One small alanine sits in a loop of the target, a NUDIX hydrolase from Flavobacteriales, where two helices of the starting minibinder meet it and hydrogen-bond to its backbone. The site also includes a tyrosine, an arginine and a cluster of acidic side chains.

Target: MEKIDTFNIRVYGIIIHQDALLILKEPYAGEILFKFPGGGLEFGESLIEGLKRELKEELNLNLIEASHFYTQEEFMVSKFRANEQLLTIYYKAQVDNIEDLTKFDQAIQELIWVPLKELSTNHVNLPIDQVVVKKLLSELR

Starting binder, 66 residues: MTLAELYQRMTHKMKYILGIELDRVRAALGSDAPEPSDAEMREAVRLLYEGTYANSPLLKAWLEAQ

Backbone model:
Amino acid sequence: MEKIDTFNIRVYGIIIHQDALLILKEPYAGEILFKFPGGGLEFGESLIEGLKRELKEELNLNLIEASHFYTQEEFMVSKFRANEQLLTIYYKAQVDNIEDLTKFDQAIQELIWVPLKELSTNHVNLPIDQVVVKKLLSELR
Amino acid sequence: MTLAELYQRMTHKMKYILGIELDRVRAALGSDAPEPSDAEMREAVRLLYEGTYANSPLLKAWLEAQ
Repeated sequence: MEKIDTFNIRVYGIIIHQDALLILKEPYAGEILFKFPGGGLEFGESLIEGLKRELKEELNLNLIEASHFYTQEEFMVSKFRANEQLLTIYYKAQVDNIEDLTKFDQAIQELIWVPLKELSTNHVNLPIDQVVVKKLLSELR
Repeated sequence: MTLAELYQRMTHKMKYILGIELDRVRAALGSDAPEPSDAEMREAVRLLYEGTYANSPLLKAWLEAQ
């Protein structure tokens, strides 16, 4: 595929509990990703509805409040499907049942809690996620 | 369980990543038919299992029954 002809809109949650950030380790089409929880928006969903669905499906978490944190401003093409232009949106996510956190999505190999004091851009491996980590770190100071 | 029945039991994420694997299979074979064949889909399911969902009992069981 040589022509971009589709948007892939993705919504992600920033979940902080006891001063640690939740990061997922998972294989994804032959690569290992360290990423924020979330995924593709489906037709008929608002951004918040999509985030709520993703957190429930992947992690068994009930989203109760989300506040916008960052929207990708750069032009980006999907690494995995060359016809797809990415748009990614990140929300700080508040859940009411963090104790029920579960690896519901069987692609997830590990749930990683990174203490905010130790957080660096090396804890995620996608460039847009690294931008988000930089923004988080700037706000903690 | 048929391929169609397996597909209906897949999550949205599984279906999306299956599409990535299917693209790879069809590119490797030089396929330009408008619809994937059953053989192409079965190979994509195998790659989905190996590359992303090796912990899936659903995919493991289906592949072993084939």

All structures here are modeled, and every statement about binding is a prediction drawn from them, not a measurement. Each mutant is made from the best design so far, the incumbent, and compared with it. Target residues are labeled as such; all others belong to the binder.

## Mutant 1: E21->N

E21, on helix 2, only grazes target A29. With asparagine there, predicted binding is weaker. N21 makes no lasting contact, and K13 stops packing against target D105, so the effect may be indirect.

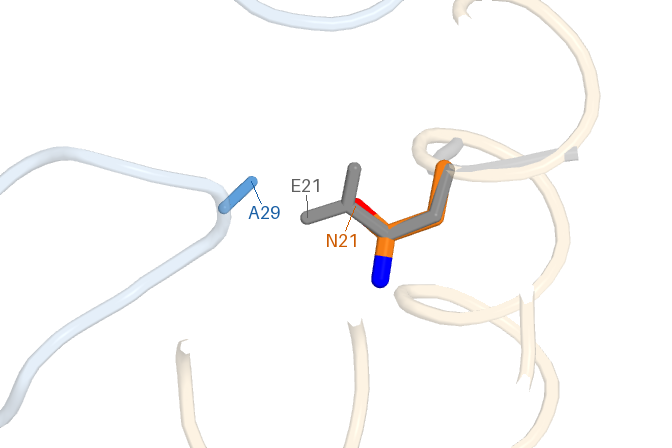
E21->N beside target A29, with the old side chain gray, the new one orange and target residues blue. Here and below, any dashes link polar atoms that lie close in one sampled model; the description keeps to bonds found in a majority of the models.

## Mutant 2: H12->R + L29->K

On helix 2, H12 rests against target E42, while L29 has no regular partner. The pair is predicted to strengthen binding and is carried forward in the new incumbent. R12 keeps the packing and adds a salt bridge to target E42, although it nears positive target R53 and Y53 loses its hydrogen bond to target D105. K29 stays off the interface. The bridge may help, but neither edit is tested alone.

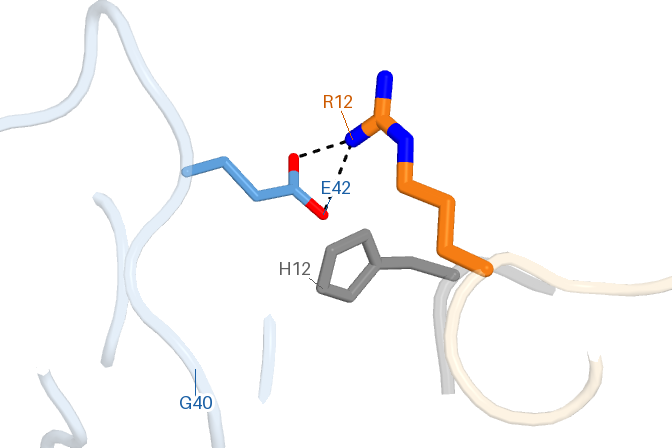
H12->R with target G40 and E42.

## Mutant 3: Y16->Q + E21->L

Y16, on helix 2, hydrogen-bonds to target N8 and E84 and lies against target R81 and E84; E21 brushes target A29 and G30. Predicted binding is much weaker. Both new residues make only glancing contact, and G51 and T52 lose their bonds to the target backbone. Glutamine probably lacks the reach and flat surface of tyrosine, though L21 may share the blame.

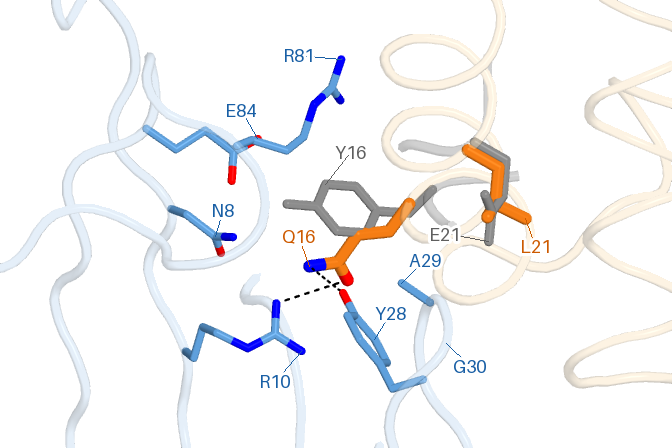
Y16->Q + E21->L with target N8, A29, R81 and E84.

## Mutant 4: T52->I

T52, on helix 3, hydrogen-bonds to the backbone of target A29. The edit is predicted to be severely damaging. No reliable bound arrangement emerges, so new contacts cannot be read. Isoleucine replaces a hydroxyl with hydrocarbon bulk, which plausibly suits this polar backbone poorly.

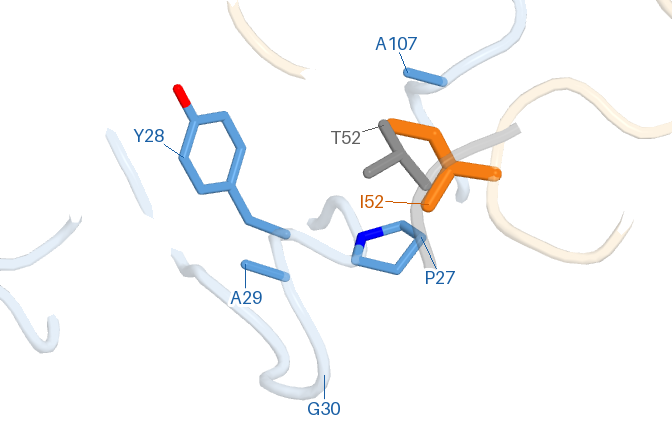
T52->I with target P27, Y28, A29, G30 and A107.

## Mutant 5: N55->G

The loop residue N55 lightly touches target Q106. Glycine is predicted to weaken binding. That touch persists, but T52 gains contacts with target P27, while K13, I17 and G51 lose theirs with target Y28, A29 and G30, respectively. A more flexible loop may let the interface shift.

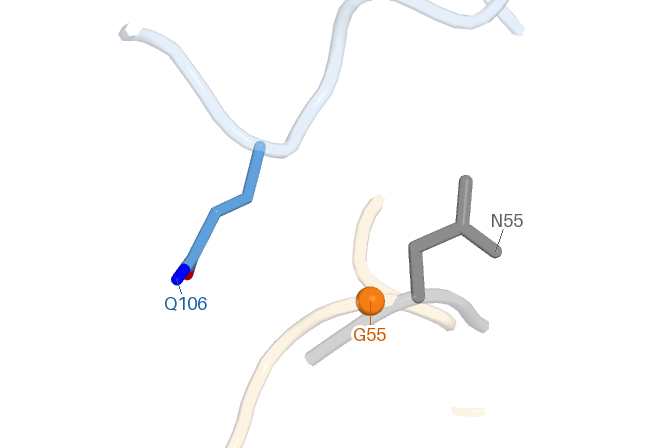
N55->G beside target Q106.

## Mutant 6: G51->H

G51, on helix 3, shares a backbone-to-backbone hydrogen bond with target G30. Histidine is predicted to be advantageous, and this mutant becomes the incumbent. H51 keeps the bond and settles against target A29 and G30. R24 also gains packing on target A29, and Y53 regains its bond to target D105. The ring likely covers loop surface that glycine leaves bare.

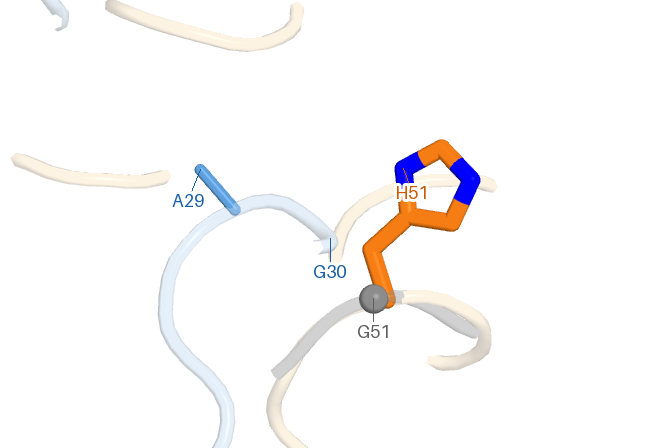
G51->H with target A29 and G30.

## Mutant 7: R12->H + G19->E

R12 forms a salt bridge with target E42, and G19, on helix 2, skims target R81. The pair is predicted to be tolerated, with no real change, so the incumbent stays. H12 retains packing without the bridge, and E19 hardly engages target R81. Either the bridge matters little or E19 offsets its loss.

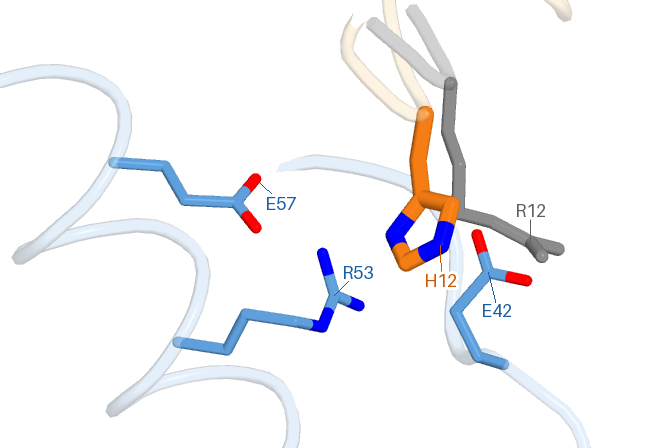
R12->H with target E42, R53 and E57.

## Mutant 8: E21->W

E21 still only grazes target A29. Tryptophan is predicted to be very harmful. W21 presses against target A29 and G30, while H51 loses both its packing and its backbone bond there. The large ring appears to compete with H51: a new contact can come at the price of an existing one.

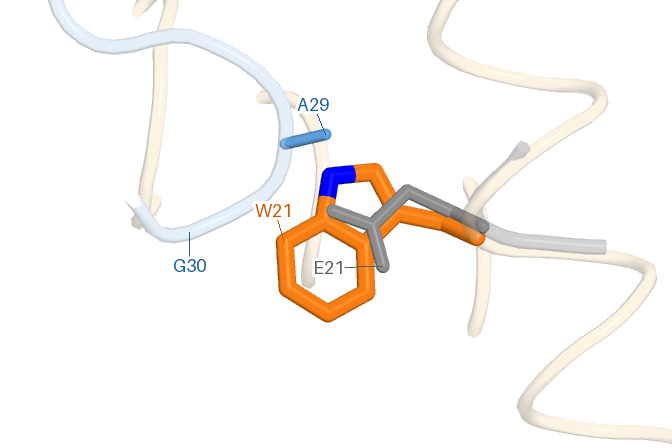
E21->W with target A29 and G30.

## Mutant 9: K13->M + N55->S

K13, on helix 2, forms salt bridges with target E26, E58 and D105 and lies along target Y28; N55 brushes target Q106. Predicted binding is far weaker. M13 scarcely reaches target E58 and D105, while S55 keeps the light touch. Removing a positive charge from an acidic pocket is the likelier cause, although the edits are not separated.

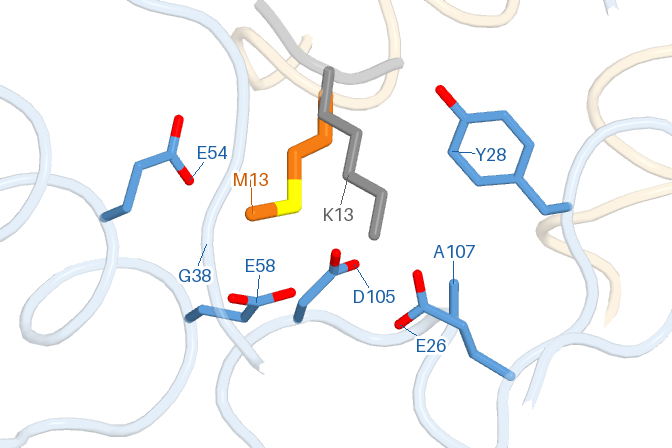
K13->M with target E26, Y28, E58 and D105.

## Mutant 10: I20->L + R24->K

On helix 2, I20 packs against target F80 and R81, and R24 rests on target A29 and bonds to its backbone. Together the edits are predicted to weaken binding greatly. L20 adds contacts with target Y28 and A29, K24 keeps the bond but not the packing, and Y16 slips off target R81. These mixed changes do not clearly explain so large a loss.

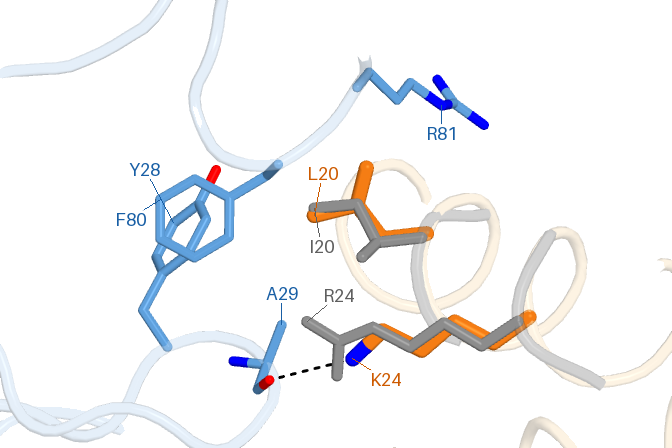
I20->L + R24->K with target Y28, A29, F80 and R81.

## Mutant 11: G19->S + E21->R

G19 and E21 make faint contact with target R81 and A29, respectively. The combination is predicted to be strongly damaging. S19 hydrogen-bonds to target R81 and R21 leans on target A29, but H51 loses its packing there and its bond to target G30. As with tryptophan, bulk at position 21 may displace H51.

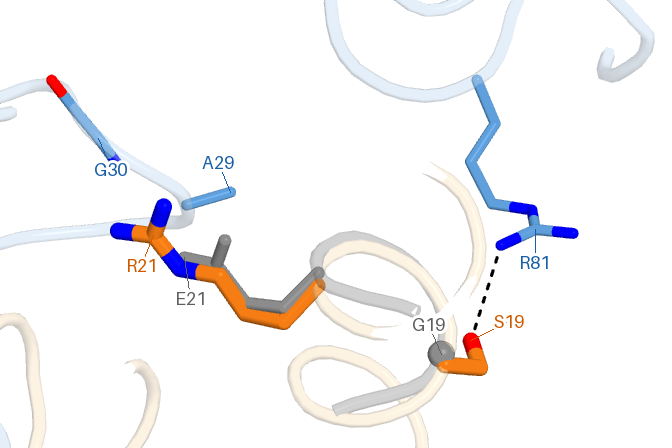
G19->S + E21->R with target A29, G30 and R81.

## Mutant 12: T52->N + P57->V

T52 bonds to the backbone of target A29, and P57, on helix 4, grazes target Q106. Here predicted binding is much weaker. Both contacts survive, yet I17 and H51 come away from target A29, and H51 loses its bond to target G30. Threonine's shape may matter alongside its hydrogen bond, or losing proline may alter the backbone.

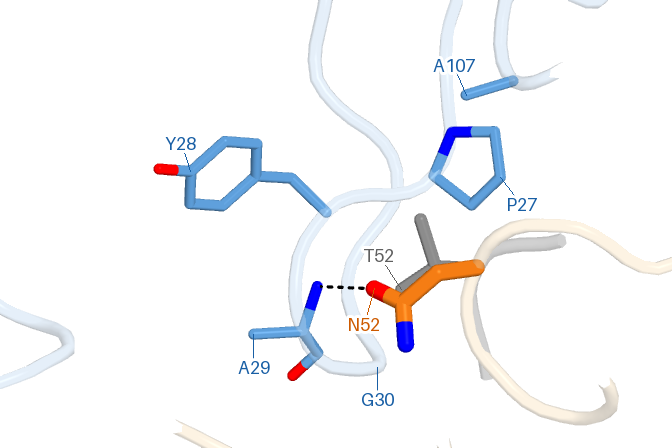
T52->N with target P27, Y28, A29, G30 and A107.

## Mutant 13: I17->L

I17, on helix 2, sits against target Y28 and A29. Leucine is predicted to be harmless but no improvement, so the incumbent keeps I17. L17 has the same partners, though I20 loses contact with target F80. This patch seems to accept either branching pattern at this size.

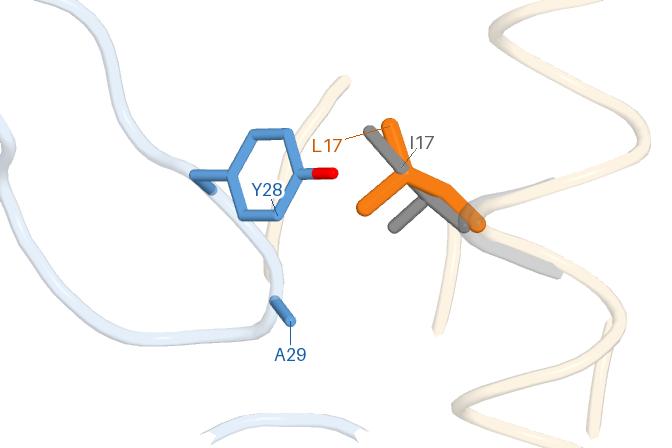
I17->L with target Y28 and A29.

## Mutant 14: Y53->F + N55->Y

The loop residue Y53 hydrogen-bonds to target D105 and covers target Q106 and A107; N55 skims target Q106. The pair is predicted to be very harmful. F53 keeps the packing without the bond, and Y55 reaches target Q109. The missing hydroxyl may count, but mutant 2 improves while losing that bond, so bulk at position 55 is also a suspect.

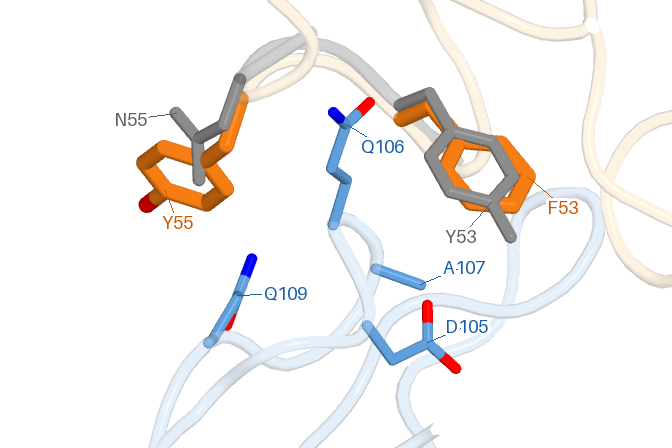
Y53->F + N55->Y with target D105, Q106, A107 and Q109.

## Mutant 15: K13->L + P57->D

K13 pairs with target E26, E58 and D105, while P57 just reaches target Q106. These edits are predicted to weaken binding sharply. The model finds no trustworthy placement for the binder. As with methionine, the acidic pocket presumably misses its positive partner, though D57 may contribute.

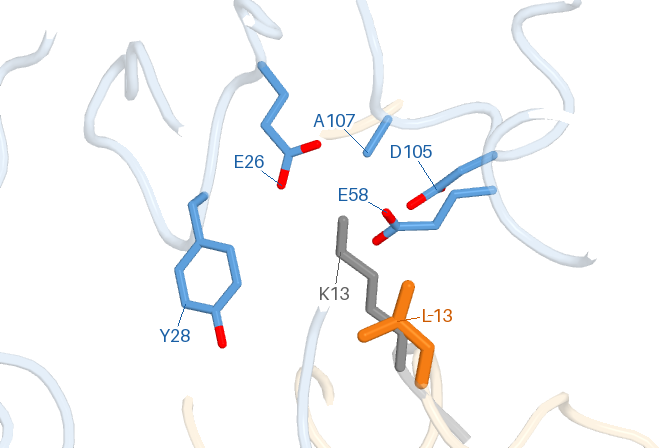
K13->L laid onto the incumbent's pose, with target E26, Y28, E58 and D105.

## Mutant 16: Y16->R + H51->S

Y16 bonds to target N8 and E84, and H51 covers target A29 and G30. Predicted binding is weaker. R16 forms a salt bridge with target E84 and a hydrogen bond with target Y28, but approaches positive target R10 and R81. S51 keeps the backbone bond yet packs only against target A29. Repulsion and reduced packing could both contribute.

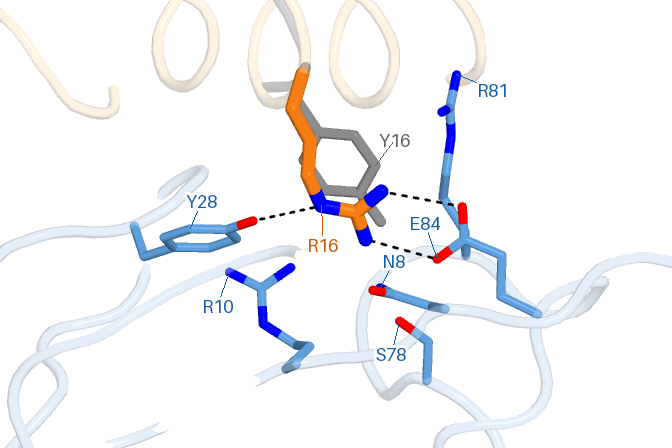
Y16->R with target N8, R10, Y28, R81 and E84.

## Mutant 17: I17->V + E21->S

I17 rests on target Y28 and A29, and E21 brushes the latter. The edits are predicted to be highly damaging. V17 reaches only target Y28, S21 has no stable partner, and K13 loses its bridge to target E58. Valine may be too short, but mutant 1 suggests that replacing E21 has its own cost.

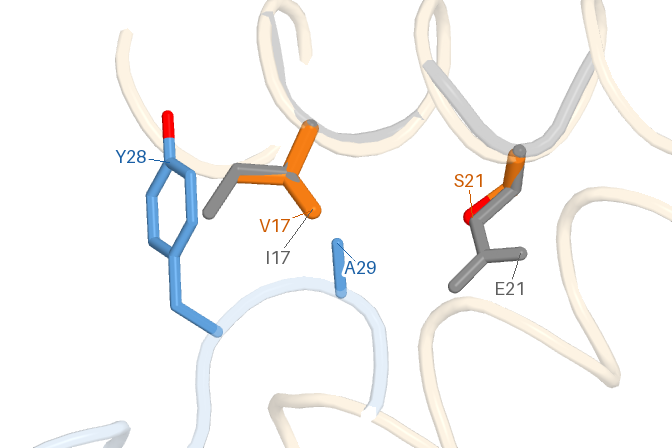
I17->V + E21->S with target Y28 and A29.

## The final design

The overall best is mutant 6, carrying H12->R + L29->K + G51->H. Its predicted binding is much stronger than that of the starting design, and its interface is modeled with confidence.

Final binder: MTLAELYQRMTRKMKYILGIELDRVRAAKGSDAPEPSDAEMREAVRLLYEHTYANSPLLKAWLEAQ

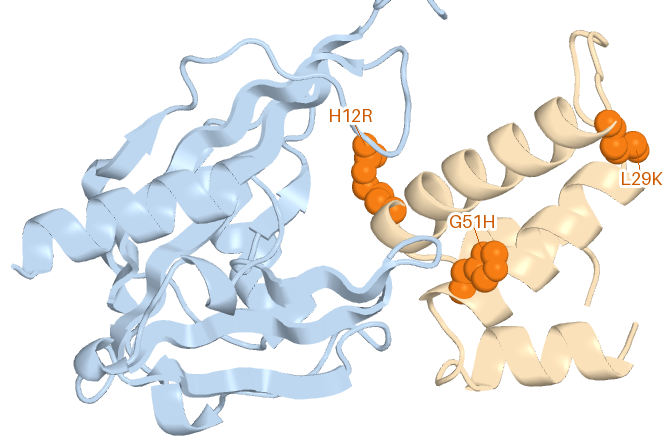
The final complex, with the target pale blue, the binder pale orange and side chains that differ from the start as orange spheres.

## What this target wants

On helix 2, the predictions favor positive K13 among target E26, E58 and D105, the ring and hydroxyl of Y16 by target N8, R81 and E84, and isoleucine or leucine at position 17. They also favor keeping I20 and R24, which are tested only together. Position 12 appears to accept arginine or histidine, and the salt bridge from D23 to target R81 is untested.

From helix 3 onward, they favor H51 and the small, polar T52 holding the backbone of target A29 and G30, with Y53 against target D105 to A107. They disfavor hydrophobic replacements at positions 13 and 52, glycine at 55, and every tested mutant that replaces E21, notably those with bulky side chains that seem to crowd H51. Added contacts appear most useful when they leave the hold on this target loop intact.